The target is secoisolariciresinol dehydrogenase from Pentapetalae.

Target sequence: MSANSSATPITKILDGKVALITGGASGIGESTTRLFVRHGAKVLIVDVQDDFGHSVCKDIGSDSISYIHCDVTNESNVEKAMDMAISKYGKLDIMFNNTGISSNIGSQI

Starting minibinder: SSASFELLGRLTLDGRDVEVYVQRTPYSVTLYAKPVDEEPRVYLSAVRLNLDDDSPQIIALVDEDGNGKFDDGLEIIKDPELKELFRRAQ

In silico complex, binder last:
Amino acid sequence: MSANSSATPITKILDGKVALITGGASGIGESTTRLFVRHGAKVLIVDVQDDFGHSVCKDIGSDSISYIHCDVTNESNVEKAMDMAISKYGKLDIMFNNTGISSNIGSQI
Amino acid sequence: SSASFELLGRLTLDGRDVEVYVQRTPYSVTLYAKPVDEEPRVYLSAVRLNLDDDSPQIIALVDEDGNGKFDDGLEIIKDPELKELFRRAQ
Repeated sequence: MSANSSATPITKILDGKVALITGGASGIGESTTRLFVRHGAKVLIVDVQDDFGHSVCKDIGSDSISYIHCDVTNESNVEKAMDMAISKYGKLDIMFNNTGISSNIGSQI
Repeated sequence: SSASFELLGRLTLDGRDVEVYVQRTPYSVTLYAKPVDEEPRVYLSAVRLNLDDDSPQIIALVDEDGNGKFDDGLEIIKDPELKELFRRAQ
């Protein structure tokens, strides 16, 4: 998995890509958000935790990150978030589903 | 409503036995690998790189050291068994 790491700087694998990350304001979703931005992506964080989402955006401090309040169980909210990604960044390439991973995978299934 | 996870199978990734789960939504498919002989956690997640591509590349994020962060890598999937599981999940 890590075979591509080298003595050179991080390859921008996601350069020019636009991603929407659900649950992206905290935990695994936040680390994914930061990794995507580090790899050159523009990221729209969707979450219900507004303070955490705004904090991540402020910390990164660039045009590469945005936040929208989105309850992923509400189809209208998801459509609005997808529309915002397209409106703000011109397209949507990646949808990373992170909502509920810890509670579902982190316990016995 | 709430997300559902389906167990797709079990395989070995870099010497680690994992169970692979899929989450499907109307908008995307994501795979998750959970180690079988360790405390429950997400070892790997995989997603399509281009939503509208007929033959999309698949990227993987890995938590090698178990710290709950995907800070060890982001790479294009080359493992043929994982690629096939993703193909079947779509």

All structures and binding changes here are computed predictions, not measurements.

## Design 1

Problem: In the starting binder, the first parent, loop residue Leu74 rests against target Ile13, Leu14, Leu35, Phe36 and His39, while Glu64 has no steady contact. Does Glu64Tyr + Leu74Phe improve binding, or is it a liability?

Solution: It's a predicted liability, so the parent stays. Tyr64 finds no partner, Phe74 loses target Ile13 and Phe36, and binder Thr30 loses its hydrogen bonds to target Asn97. The rigid ring may fit this patch poorly.

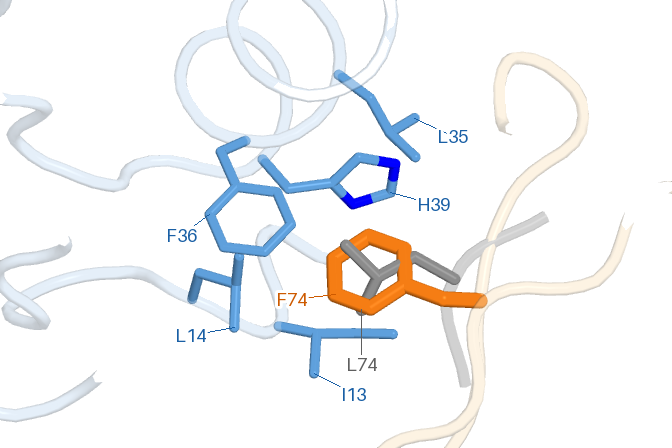
Leu74Phe, with the old side chain gray, the new one orange, and target Ile13, Leu14, Leu35, Phe36 and His39 blue. In every panel, a dashed line is a polar contact in that particular model; the text goes by what most predictions agree on, which may be fewer bonds.

## Design 2

Problem: Binder loop residue Leu49 lies against target Lys17 and Ile94. Weaker or stronger: the binder with Leu49Lys?

Solution: Much weaker, the prediction says, and no reliable bound arrangement emerges. Lysine probably sacrifices hydrophobic contact with Ile94 while bringing positive charge near Lys17.

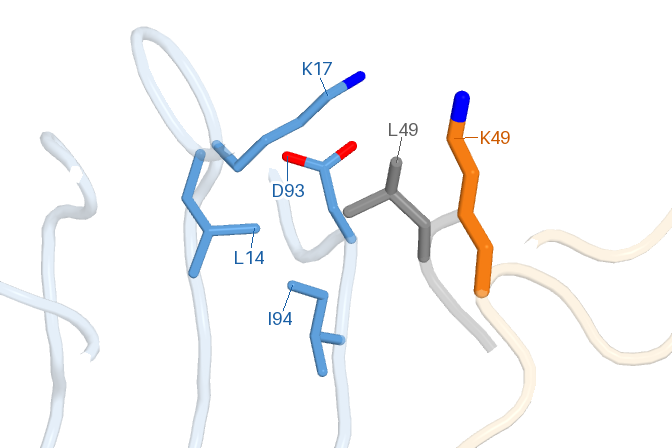
Leu49Lys laid onto the parent's pose, beside target Leu14, Lys17, Asp93 and Ile94.

## Design 3

Problem: In the binder's loops, Arg41 grazes target Ile105 and Lys78 has no steady contact. Would Arg41Asp + Lys78Ala bind more weakly than the parent, or more strongly?

Solution: More weakly, by prediction. Neither new residue engages the target, yet binder Thr30 and Tyr32 lose their hydrogen bonds to target Asn97. Contacts at the mutated sites don't explain this.

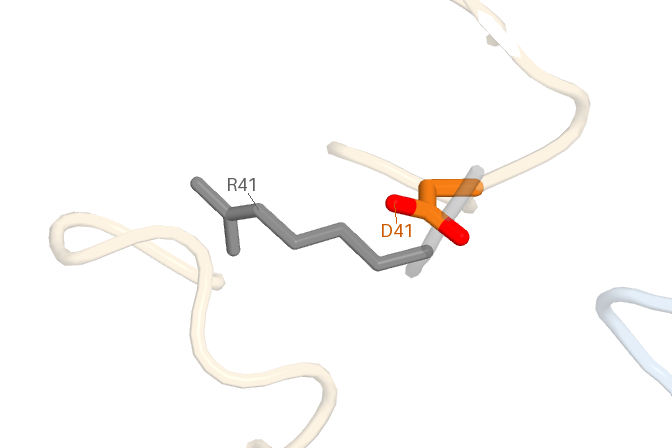
Arg41Asp, with no target residue close enough to draw.

## Design 4

Problem: Gln23, on the binder's second strand, only brushes target Asn97 and Thr99. Is the Gln23Leu variant predicted to be the better binder?

Solution: Yes, predicted better, and it becomes the parent. Leu23 settles against target Asn97. A nonpolar side chain plausibly adds close packing beside the hydrogen bonds there without needing a polar partner itself.

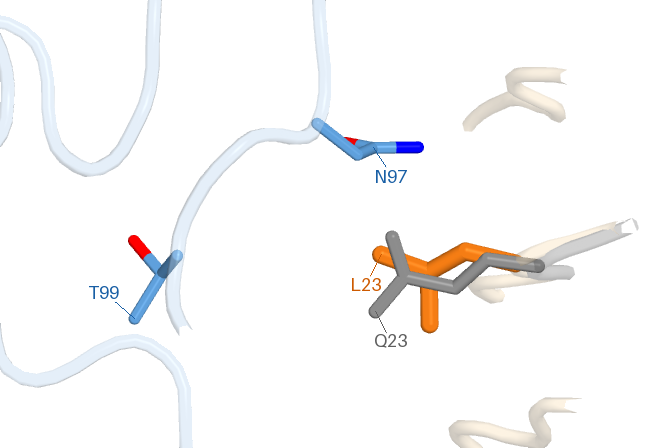
Gln23Leu beside target Asn97 and Thr99.

## Design 5

Problem: Binder Tyr21 and Pro40 touch target Ile105, and Pro40 also meets Gly106. On the binder's fifth strand, Leu61 contacts target Thr32, Leu35, Phe36 and Phe96, beside binder Leu74's patch. Does Tyr21Leu + Pro40Asp + Leu61Arg + Leu74Met improve binding, or is it a liability?

Solution: It's a severe predicted liability, leaving no dependable model of the complex. Arginine's charge in a hydrophobic patch is a likely cause, though the mutations cannot be separated.

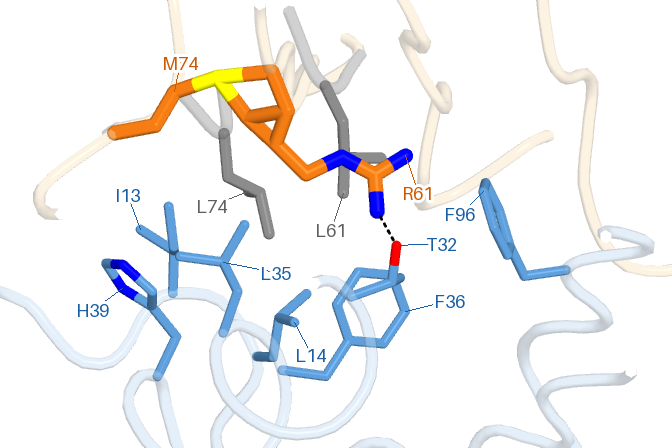
Leu61Arg + Leu74Met among target Ile13, Leu14, Thr32, Leu35, Phe36, His39 and Phe96.

## Design 6

Problem: Binder Ser28 hydrogen-bonds to target Met95 and Asn97, and Val47 covers target Ile94 and Phe96. In the binder's loops, Leu51 meets target Leu92 and Asp93, and Glu75 skims target Ile13. Weaker or stronger: the binder with Ser28Thr + Val47Thr + Leu51Lys + Glu75Asp?

Solution: Far weaker in the prediction, which cannot place the binder reliably. Polar groups at 47 and 51 may spoil the hydrophobic packing along the target's strand.

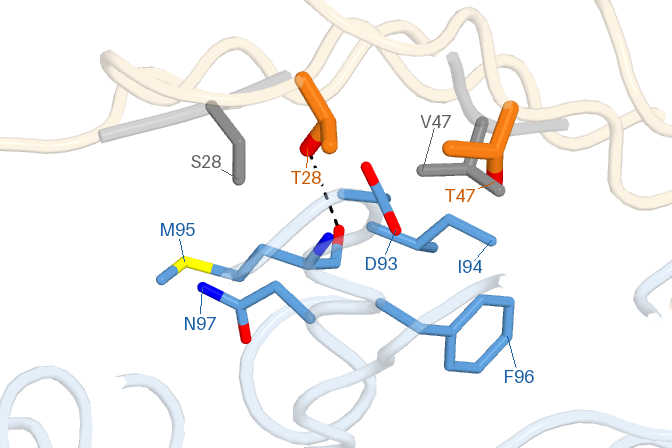
Ser28Thr + Val47Thr along target Asp93 to Asn97.

## Design 7

Problem: Ser2, near the binder's amino terminus, lightly touches target Glu75. Would Ser2Leu bind more weakly than the parent, or more strongly?

Solution: Probably neither; the predictions are roughly equal, and the parent stays. Leu2 makes the same glancing contact, which suggests that this position contributes little.

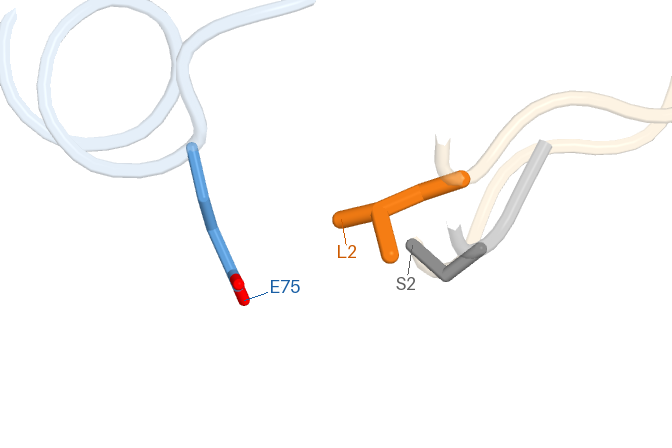
Ser2Leu near target Glu75.

## Design 8

Problem: Lys34, on the binder's third strand, leans on target Ile105, and loop residue Pro40 on target Ile105 and Gly106. Is Lys34Leu + Pro40Ser predicted to be the better binder?

Solution: No, predicted much worse. Leu34 keeps its contact, but Ser40 hardly reaches the target, and binder Ser28 and Thr30 lose hydrogen bonds to the target's strand. Losing proline may loosen the loop, though either mutation could be responsible.

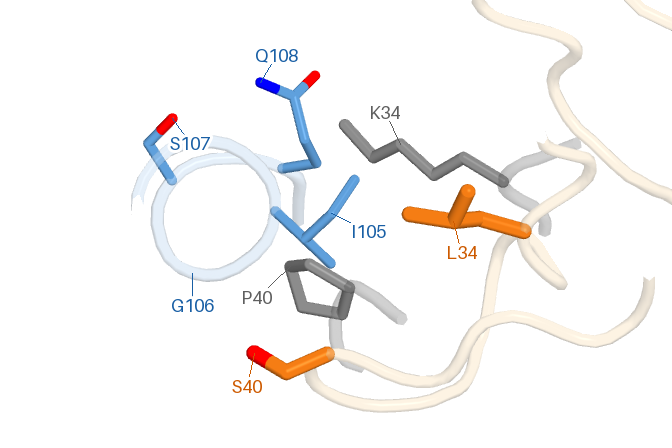
Lys34Leu + Pro40Ser beside target Ile105, Gly106, Ser107 and Gln108.

## Design 9

Problem: Phe5, on the binder's first strand, sits against target Ile101, Asn104 and Ile105, while Thr25 on the second grazes target Asn97. Does Phe5Trp + Thr25Gln improve binding, or is it a liability?

Solution: It's a large predicted liability. Trp5 contacts target Asn104 and Ile109, and Gln25 hydrogen-bonds to target Asn97, but binder Ser28 and Thr30 lose bonds to that strand. The larger side chains may push the binder out of alignment.

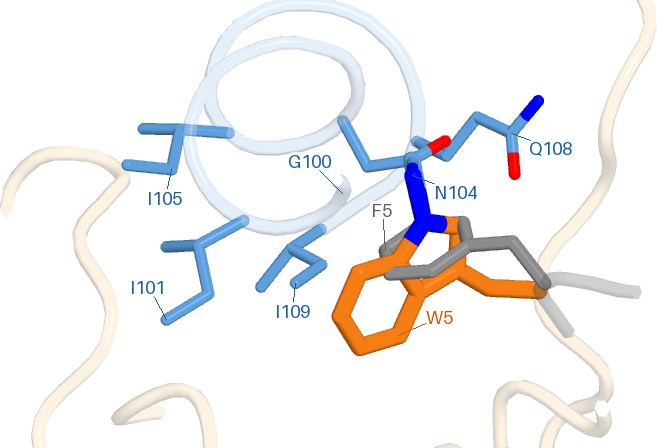
Phe5Trp among target Gly100, Ile101, Asn104, Ile105, Gln108 and Ile109.

## Design 10

Problem: Binder Thr30 hydrogen-bonds to target Asn97, and Lys34 and Pro40 meet target Ile105. Binder loop residue Phe70 covers target Ile28, its backbone bonding to target Ser31. Weaker or stronger: the binder with Thr30Ile + Lys34Arg + Pro40Ala + Phe70Leu?

Solution: Predicted far weaker, with no trustworthy bound structure. Isoleucine lacks threonine's hydrogen-bonding hydroxyl, one plausible cause among these changes.

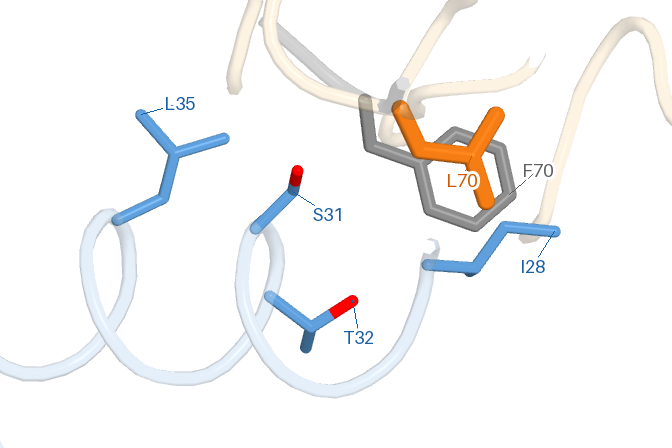
Phe70Leu near target Ile28, Ser31, Thr32 and Leu35.

## Design 11

Problem: On the binder's strands, Thr30 bonds to target Asn97 and Ile59 touches target Leu14 and Phe36. In its loops, Pro26 and Gly73 just reach target Glu75 and Leu35, respectively. Would Pro26Lys + Thr30Asn + Ile59Leu + Gly73Ile bind more weakly than the parent, or more strongly?

Solution: More strongly, by prediction, and all four mutations carry forward. Lys26 forms salt bridges with target Glu75 and Glu79, and binder Tyr27 gains a hydrogen bond to Glu79. Asn30 bonds to the backbone of target Met95 as well as to Asn97. Leu59 keeps the old contacts, and Ile73 has no steady partner. Complementary charge and an amide able to both donate and accept hydrogen bonds probably outweigh the contacts lost by binder Ser28 and Leu61, although neither gain is isolated.

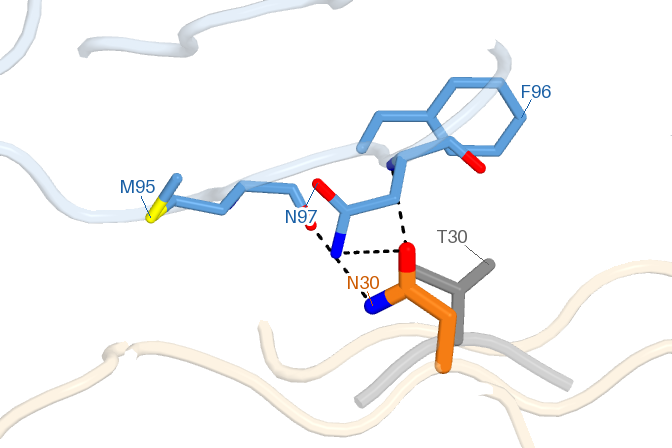
Thr30Asn against target Met95, Phe96 and Asn97.

## Design 12

Problem: In the binder's loops, Asn50 hydrogen-bonds to target Lys17, and Leu74 now touches target Ile13, Leu14, Leu35 and His39. Is Asn50Asp + Leu74Met predicted to be the better binder?

Solution: Yes, predicted better, making it the new parent. Met74 trades target Ile13 for Phe36, perhaps because its flexible chain follows the helix surface more closely. Asp50 loses the hydrogen bond and sits near the like-charged target Asp93, so its contacts don't explain the gain.

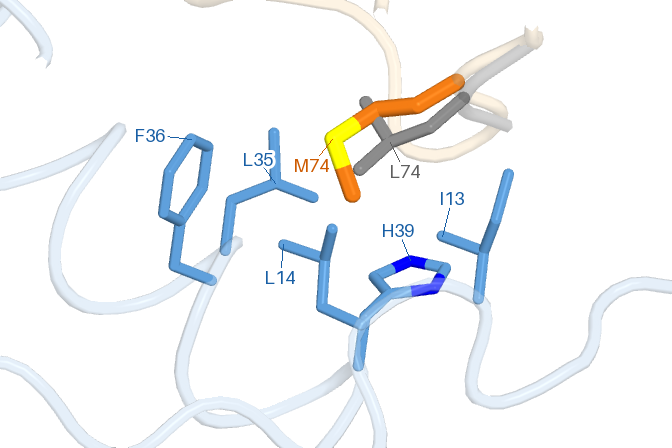
Leu74Met among target Ile13, Leu14, Leu35, Phe36 and His39.

## Design 13

Problem: Binder Asn30 bonds to the backbone of target Met95 and Asn97, Val42 touches target Ile105, and Leu59 skims target Ile13, Leu14 and Phe36. Binder Asp72 forms a salt bridge with target Arg38 and a backbone hydrogen bond to target His39. Does Asn30Val + Val42Leu + Leu59Ile + Asp72Trp improve binding, or is it a liability?

Solution: It's a major predicted liability. Val30 moves onto target Phe96, Leu42 onto target Ile28 and Ile101, and Trp72 onto the target's Ser2, while Ile59 stays peripheral. The new packing apparently cannot repay the lost hydrogen bonds and salt bridge.

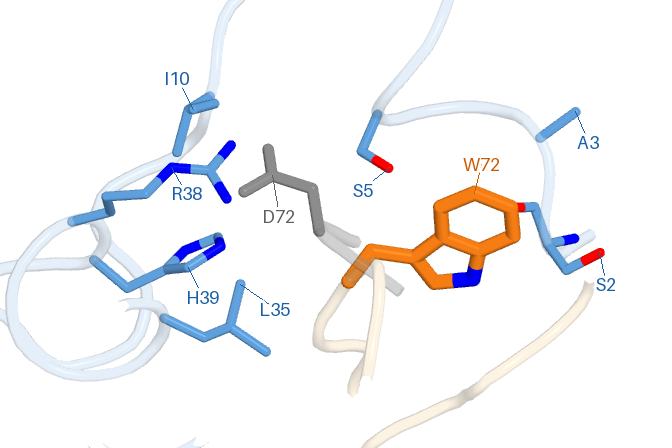
Asp72Trp with target residues including Ser2, Leu35, Arg38 and His39.

## Design 14

Problem: Binder Pro40 rests on target Gly106, and Met74 on target Leu14, Leu35, Phe36 and His39. Weaker or stronger: the binder with Pro40Gly + Met74Leu?

Solution: Much weaker, as modelled. Gly40 only brushes target Ile105 and Ile109, Leu74 misses target Phe36, and binder Phe5 and Ser28 lose contacts too. Since earlier parents tolerate Leu74, a floppier glycine loop may account for part of the drop.

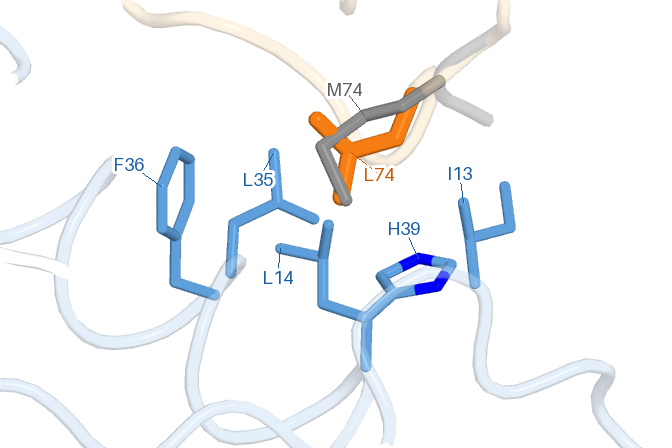
Met74Leu beside target Ile13, Leu14, Leu35, Phe36 and His39.

## Design 15

Problem: Binder Asn30 holds the target backbone at Met95 and Asn97, while Arg48, on the fourth strand, grazes target Asp93 and Ile94. Would Asn30Leu + Arg48Asn bind more weakly than the parent, or more strongly?

Solution: Far more weakly, by prediction, and the binder's placement becomes uncertain. Leucine resembles asparagine in size but would likely leave the target's backbone groups without partners. Arg48Asn may also contribute.

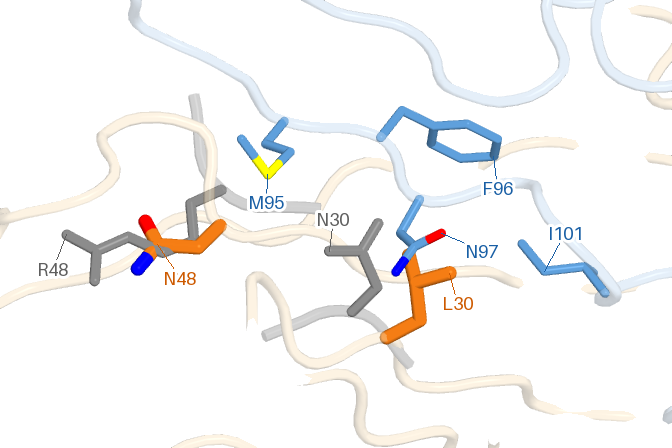
Asn30Leu + Arg48Asn with target Met95, Phe96, Asn97 and Ile101.

## Design 16

Problem: Binder Leu23 touches target Asn97, while Tyr32 bonds to that residue's backbone and meets target Ile101. Binder Leu51 lies against target Leu92, Asp93 and Met95, and Phe70 against target Ile28 and Phe96. Is Leu23Tyr + Tyr32Met + Leu51Asn + Phe70Met predicted to be the better binder?

Solution: No, predicted far worse, without a credible bound arrangement. Removing tyrosine's hydroxyl while reshaping several packing residues probably disturbs too much at once.

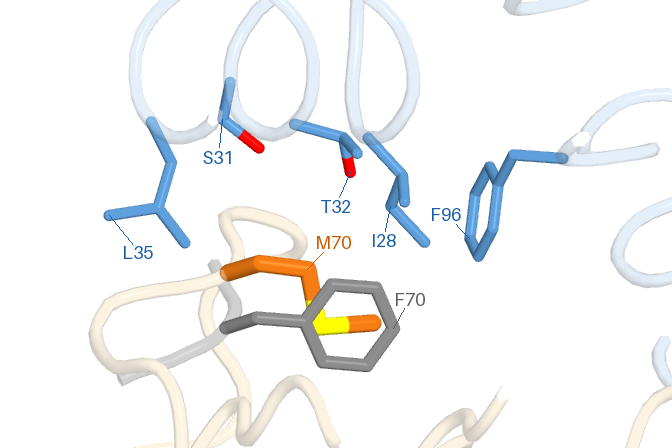
Phe70Met near target Ile28, Ser31, Thr32, Leu35 and Phe96.

## Design 17

Problem: In this parent, binder Lys34 makes only faint contact with target Ile105. Does Lys34Gln improve binding, or is it a liability?

Solution: It's a large predicted liability. Gln34 sits more firmly on Ile105, but binder Phe5 loses target Ile101, and binder Ser28 loses target Met95 and Asn97. Lysine may support the interface indirectly; its own contacts don't explain the effect.

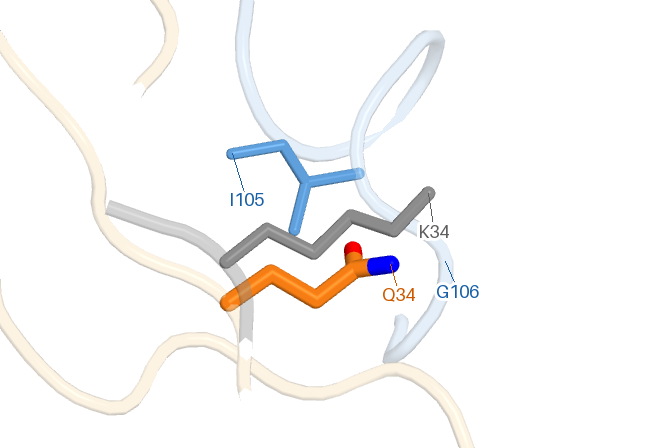
Lys34Gln beside target Ile105 and Gly106.

## What the predictions favor

Design 12 is the best overall, predicted to bind far better than the start. It carries Gln23Leu + Pro26Lys + Thr30Asn + Asn50Asp + Ile59Leu + Gly73Ile + Leu74Met.

Final sequence: SSASFELLGRLTLDGRDVEVYVLRTKYSVNLYAKPVDEEPRVYLSAVRLDLDDDSPQILALVDEDGNGKFDDIMEIIKDPELKELFRRAQ

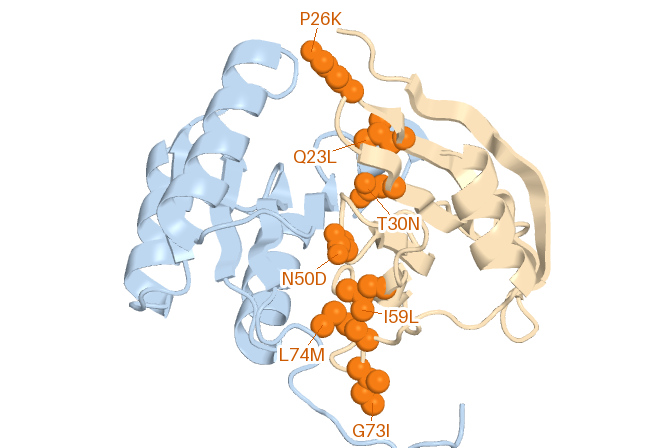
The final complex, with the target pale blue, the binder pale orange and side chains that differ from the start as orange spheres.

The predictions favor a polar center, with binder Ser28, Asn30 and Tyr32 hydrogen-bonding to the target's strand at Met95 and Asn97. Leu23 packs alongside and is the only improvement shown in isolation.

Around that center they favor hydrophobic side chains: binder Val47, Leu49 and Leu51 along target Leu92 to Phe96; binder Leu61, Phe70 and Met74 against the target helix bearing Ile28 and Phe36; and binder Phe5 on target Ile101 and Ile105. At the edges, binder Lys26 complements target Glu75 and Glu79, and binder Asp72 complements target Arg38.

They also favor keeping binder Lys34 and Pro40, although proline is never replaced alone. They disfavor lysine at binder position 49 and, on evidence from combined mutations only, nonpolar residues at 30, polar or charged residues at 47, 51 and 61, and bulkier aromatics at 5, 72 and 74.